# Designing a minibinder for signal peptidase I

The target is signal peptidase I from Mycoplasmopsis gallopavonis.

Target sequence: MEPLLKNGAIKLAIKKSNYKKGDFIIFKENDLYLVKMLVAKEGDHLIISNNHLFVNNIDLSHLFQGDFGDDLELIIPQKQAFVLGVNLNFSYDSRNFGLIELSRIESCIIL

Starting binder: QQAQDFVSVHVFPVVKINDDDEEIPFYLVAITNNGEPLSPDTQELLQKLADPLKEIIRELYEKKSQ

Structure prediction before any mutation:
């Protein structure tokens, strides 16, 4: 089960040259740092349909809690990523602000 | 209760581990919901943890790289 990020949690993170799907990445949006799961990146086929998430035809819905919202389908463009918070109903993520550049990722949580 | 939205990240660079190709910095990251400031007690804790954690992480990382 994915880690629950609680208020006051202290984590260890590492800067990498390449981030993988499933990483909990840290980046800055609107002058605030966010922690989101990297769900899909350049070349991946992402589908949100009927409250299910598919990436390259693999159902990843079980990794999340809540409602994915509106249906969506796209191929992730080069050098970009789609990111989601685990608690969908309380997350401001790519469903709201869209894709992020991979170069904006500052680190990922490892512990 | 807002989990994972607008968290505060306080970064304490821990160590340069790979001298040859690139630095691989480790960070201590404090999570606070809704952009709330990090409490003074938590700031003090992070400062006290940075140096001993740096040594532990360096040793573990070097052993795995050998």
């Amino acid at each position: 089960m994915e880690p629950l990020l609680k208020n006051g949690a202290i984590k260890l993170a590492i800067k990498k040259s390449n981030y993988k799907k499933g990483d909990f990445i840290i980046f800055k949006e609107n002058d605030l740092y966010l922690v989101k799961m990297l769900v899909a990146k350049e070349g991946d086929h992402l589908i949100i349909s009927n409250n299910h998430l598919f990436v390259n035809n693999i159902d990843l819905s079980h990794l999340f809690q809540g409602d994915f919202g509106d249906d969506l389908e796209l191929i992730i463009p080069q050098k970009q990523a789609f990111v989601l918070g685990v608690n969908l109903n309380f997350s401001y993520d790519s469903r709201n602000f869209g894709l992020i550049e991979l170069s904006r990722i500052e680190s990922c949580i490892i512990l | 209760q807002q989990a994972q939205d607008f968290v505060s990240v306080h970064v304490f660079p821990v160590v340069k581990i790979n001298d040859d190709d690139e630095e691989i910095p480790f960070y201590l990251v404090a999570i606070t919901n809704n952009g709330e400031p990090l409490s003074p007690d938590t700031q003090e804790l992070l400062q006290k943890l940075a140096d001993p954690l740096k040594e532990i992480i360096r040793e573990l990382y070097e052993k795995k790289s050998q």

All structures and outcomes here are computed predictions, untested by experiment.

## Phe6 to Gly and Val29 to Ile

What happens when the binder's loop residue Phe6 becomes Gly and Val29, in its second strand, becomes Ile?

Result: The variant ranks about the same, and neither change is kept. Gly6 gives up packing against target Leu32, Leu34 and Tyr92, while the larger Ile29 adds target Ala13 to its contacts with Lys11 and Ile26. Loss and gain may cancel.

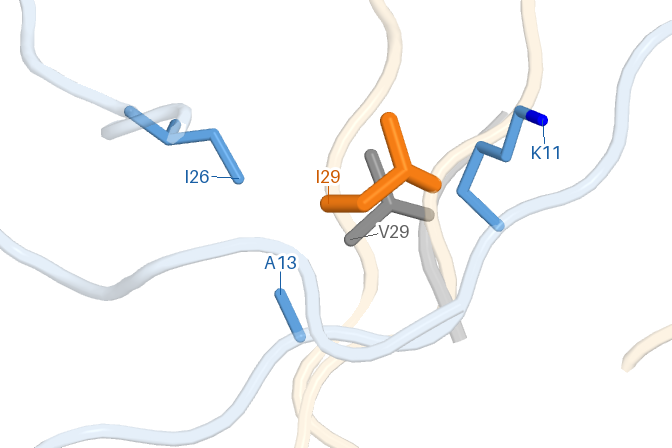
Val29 to Ile beside target Lys11, Ala13 and Ile26, with the old side chain gray, the new one orange and target residues blue. Here and below, any dashes link polar atoms that lie close in one sampled model; the text goes by what most predictions agree on, which may be fewer bonds.

## Gln1 to Asp

Does changing the binder's first residue, Gln1, to Asp matter?

Result: The ranking hardly moves, and Gln1 stays. It only grazes target Phe90, so there is probably little to lose, though the variant's pose is uncertain.

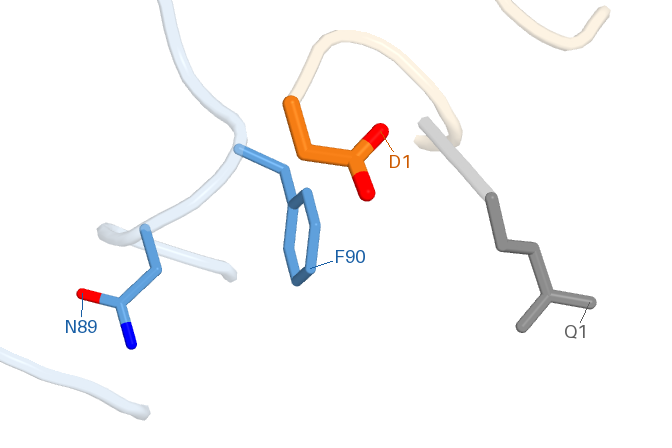
Gln1 to Asp near target Asn89 and Phe90, overlaid on the parent's pose.

## Leu28 to Gln and Glu36 to Gln

What if binder strand residue Leu28 and loop residue Glu36 both become Gln?

Result: The pair is predicted to impair binding and is dropped. Leu28 only brushes target Ile10 and Lys11, and Glu36 has no steady partner. Replacing a hydrophobic strand residue might disturb the binder's fold, but the variant cannot be placed reliably, and either change could be responsible.

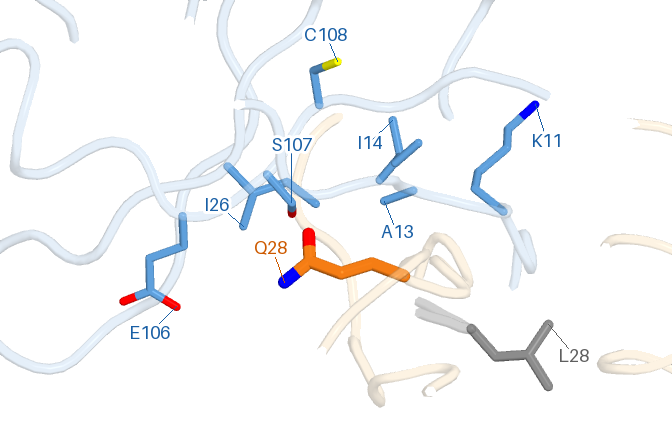
Leu28 to Gln near target Lys11, Ala13 and Ile26, overlaid on the parent's pose.

## Gln4 to Asn

How does shortening Gln4 to Asn, in the binder's opening loop, fare?

Result: It ranks level with the parent sequence, which is retained. Gln4 has no lasting target contact, which may explain the indifference; the variant's placement is unclear.

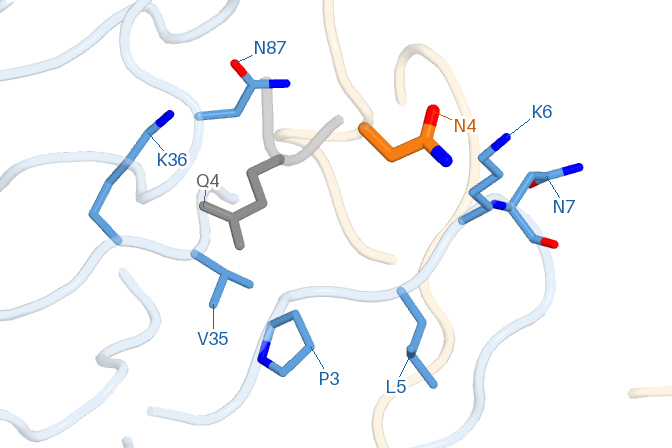
Gln4 to Asn near target Pro3, Leu5 and Lys6.

## Ile24 to Leu and Pro25 to Gly

What follows from changing Ile24 to Leu and Pro25 to Gly in the binder's second strand?

Result: This variant is predicted to bind better and becomes the parent sequence. Leu24 packs against target Lys15 and Lys16, where Ile24 met Ile14. Gly25 loses proline's packing on target Lys15 but keeps the backbone hydrogen bond to it. Removing the rigid ring may let the strand settle more comfortably, although neither change is tested alone.

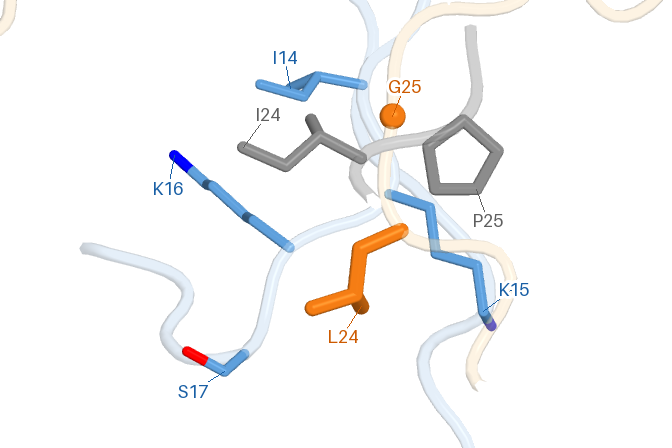
Ile24 to Leu and Pro25 to Gly beside target Ile14, Lys15 and Lys16.

## Asn33 to Gln

Does lengthening Asn33 to Gln, further along that strand, make a difference?

Result: Predicted binding is essentially unchanged, so Asn33 remains. Both residues pack against target Met1 and Asn7 and bond to Asn7 through their backbone, which needs no particular side-chain length.

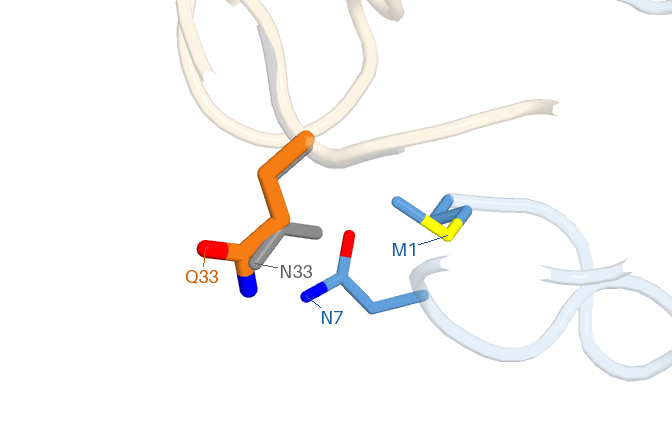
Asn33 to Gln beside target Met1 and Asn7.

## Ile17 to Val

What does trimming Ile17 to Val in the binder's first strand do?

Result: The variant is expected to be a weaker binder and is set aside. A faint contact with target Lys15 disappears, and distant binder Asp5 loses its contacts with target Glu2, Leu34 and Tyr92. Binder Val11 and Tyr27 gain packing, so the cost may come from a shift across the interface.

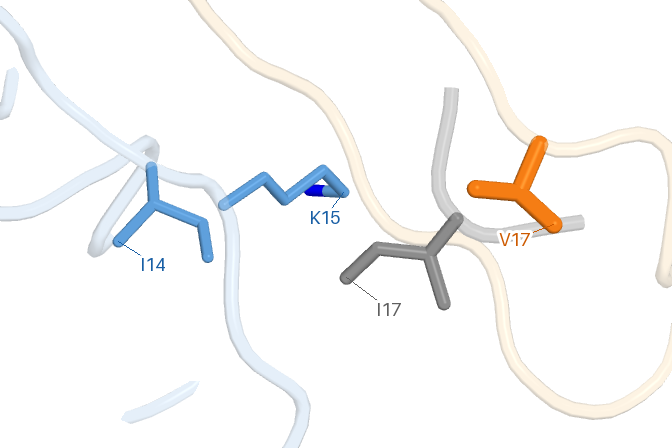
Ile17 to Val near target Ile14 and Lys15.

## Phe26 to Tyr

What if Phe26, in the binder's second strand, becomes Tyr?

Result: The two rank about equally, and Phe26 stays. Either ring lies against target Leu12, Ile14 and Ile110. This hydrophobic patch seems to tolerate the added hydroxyl without rewarding it.

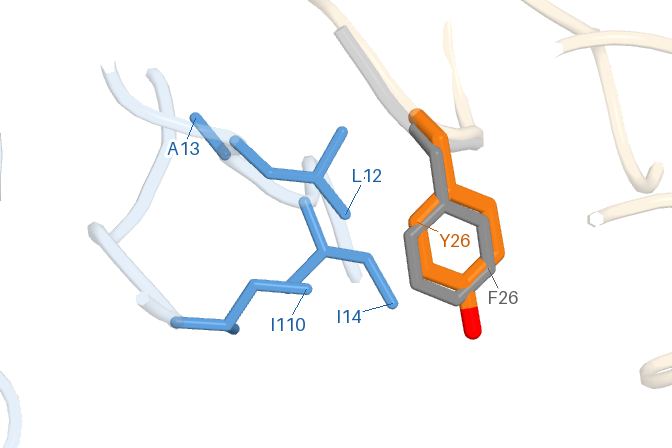
Phe26 to Tyr beside target Leu12, Ile14 and Ile110.

## Ile57 to Thr

How does the complex respond when binder helix residue Ile57 becomes Thr?

Result: The change is predicted to destabilize it severely and is rejected. Ile57 packs against target Leu12, whereas the variant has no dependable pose. Smaller, polar threonine probably suits that nonpolar contact poorly and may also weaken the helix.

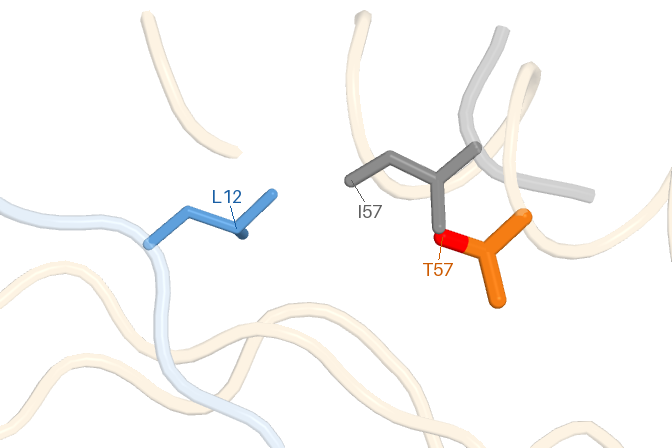
Ile57 to Thr near target Leu12, overlaid on the parent's pose.

## Glu22 to Leu

What about Glu22 to Leu, early in the binder's second strand?

Result: It ranks far worse, so Glu22 stays. The contacts do not explain this: Glu22 has no steady target partner in the parent sequence, and the variant's position is unresolved.

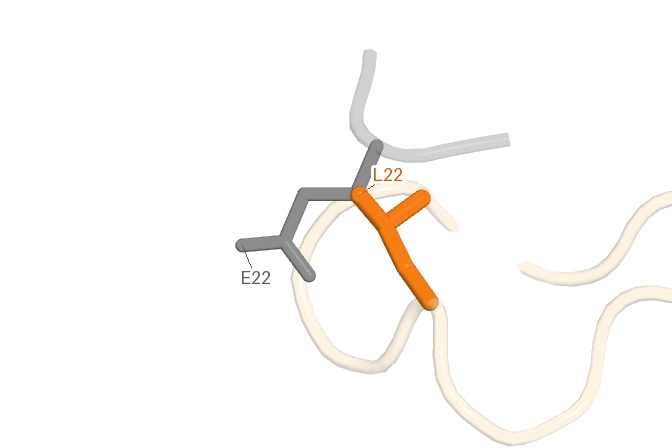
Glu22 to Leu overlaid on the parent's pose, with no target residue close enough to draw.

## Phe26 to Met and Val29 to Leu

What happens with Phe26 to Met and Val29 to Leu together in the same strand?

Result: The variant is predicted to bind much worse and is discarded. Phe26 covers target Leu12, Ile14 and Ile110, and Val29 packs against target Lys11 and Ala13; their replacements yield no reliable arrangement. Aromatic and beta-branched residues favor strands, so losing either could matter, but the effects cannot be separated.

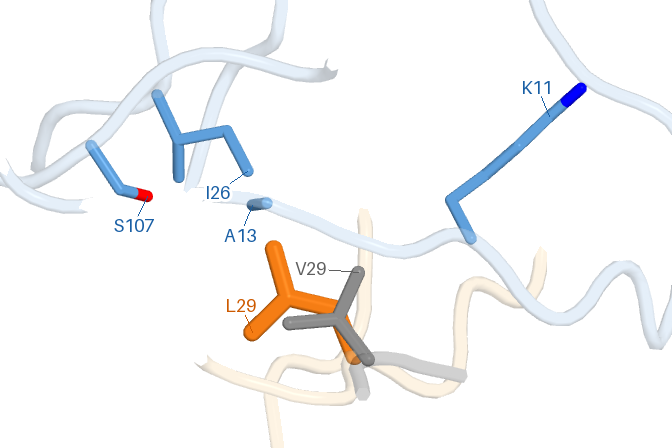
Val29 to Leu near target Lys11, Ala13 and Ile26.

## Gly25 to Asp

How does the binder fare when strand residue Gly25 becomes Asp?

Result: It is expected to be a much stronger binder, and this becomes the parent sequence. The backbone bond to target Lys15 persists. Binder Glu22 gains hydrogen bonds to target Ser17, and Leu24 trades target Lys15 for Ile14. Aspartate may steady the strand in a way neither flexible glycine nor constrained proline does. Its negative charge could also suit the nearby lysines, though no salt bridge appears.

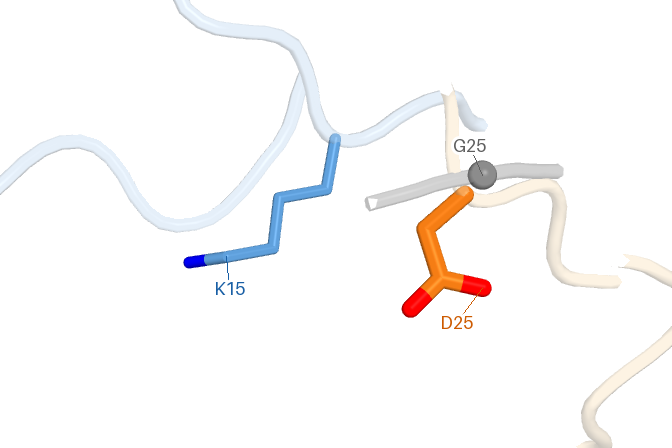
Gly25 to Asp beside target Lys15.

## Ser8 to Thr and Asp25 to Gly

What if Ser8, in the binder's first strand, becomes Thr while Asp25 returns to Gly?

Result: The pair ranks far worse and is not kept. Neither Ser8 nor Thr8 steadily touches the target. Binder Glu22 loses its bonds to target Ser17, and Leu24 slips from target Ile14 back to Lys15. This reverses the previous gains, pointing to position 25.

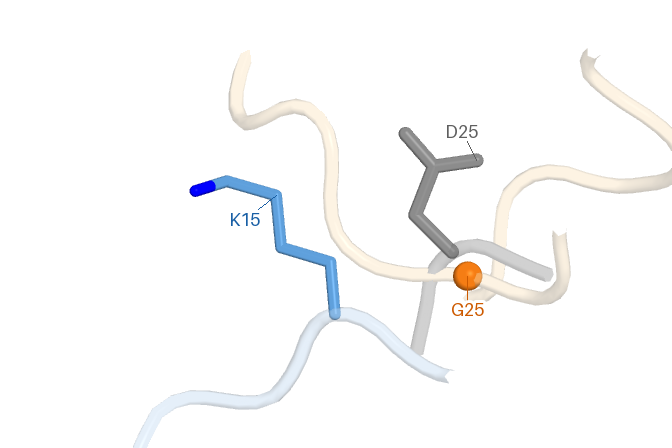
Asp25 to Gly beside target Lys15.

## Ser8 to Thr

And what does Ser8 to Thr do alone?

Result: It ranks about the same, and Ser8 remains. Position 8 again has no steady target contact, so the preceding loss most likely comes from removing Asp25.

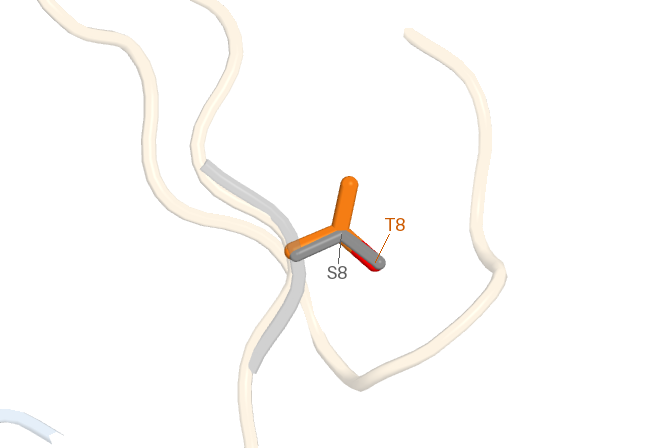
Ser8 to Thr, with no target residue close enough to draw.

## Ala3 to Glu and Asp25 to Gly

What comes of pairing Ala3 to Glu, in the binder's opening loop, with Asp25 to Gly?

Result: These changes are predicted to impair binding greatly, and both are dropped. Position 3 makes no lasting contact either way. Once more, binder Glu22 releases target Ser17 and Leu24 leaves target Ile14. The repeated pattern implicates Gly25, though Glu3 is not tested alone.

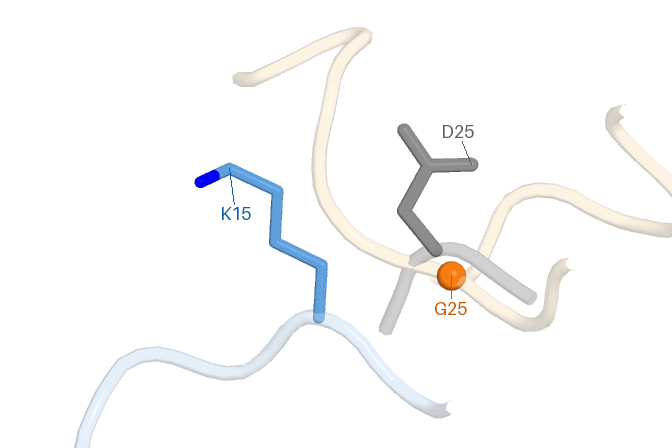
Asp25 to Gly next to target Lys15.

## Val9 to Ala

What is the effect of shrinking Val9 to Ala in the binder's first strand?

Result: The variant ranks far worse, and Val9 stays. Valine packs against target Ile26 and Tyr33, while alanine makes only a backbone hydrogen bond with Tyr33. Binder Asp5 and Phe6 also lose target Tyr92. A lone methyl group probably cannot fill this hydrophobic site.

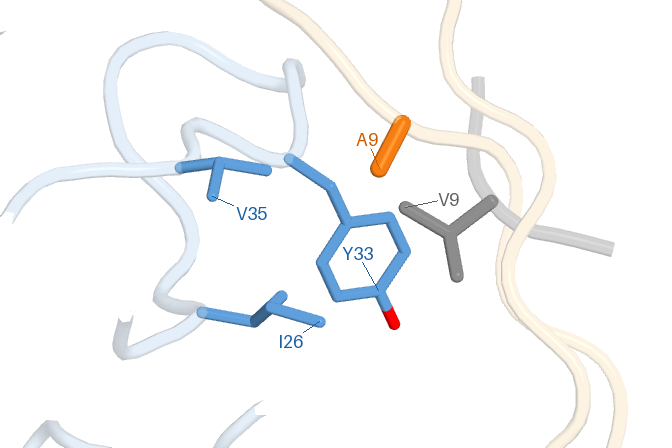
Val9 to Ala beside target Ile26, Tyr33 and Val35.

## What this target wants from a binder

The best design carries Ile24 to Leu and Pro25 to Asp, and ranks far better than the start.

Final binder: QQAQDFVSVHVFPVVKINDDDEELDFYLVAITNNGEPLSPDTQELLQKLADPLKEIIRELYEKKSQ

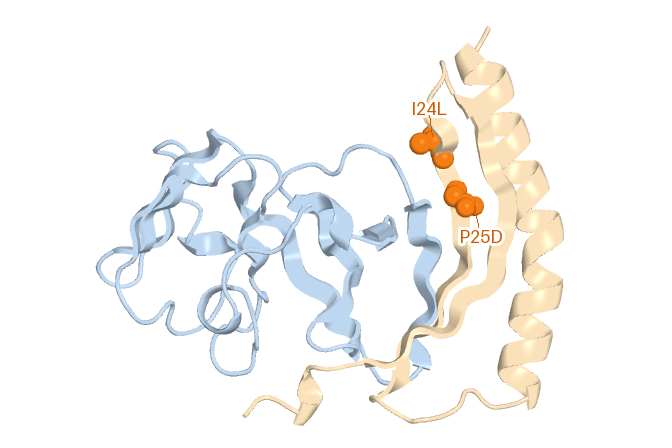
The final complex, with the target pale blue, the binder pale orange and side chains that differ from the start as orange spheres.

The predictions favor a binder that pairs its strands with the target's. Binder Asp25, Tyr27, Val29 and Ile31 form backbone bonds along the target from Lys15 to Gly8, while binder Val7 pairs with target Tyr33.

Around these bonds, they favor hydrophobic side chains: Val9 against target Ile26 and Tyr33, Phe or Tyr at binder position 26 over target Leu12, Ile14 and Ile110, and Leu24 against target Ile14. Binder Ile17 and Ile57 are also worth keeping, although neither has a steady contact in the final model. Asp is preferred at binder position 25, where it accompanies hydrogen bonds from Glu22 to target Ser17.

The predictions argue against Gly in place of Asp25, smaller residues at binder positions 9 and 17, Thr at 57 and Leu at 22. They also disfavor Met26 with Leu29, and Gln28 with Gln36. The single changes tried at binder positions 1, 4, 8 and 33 make little difference.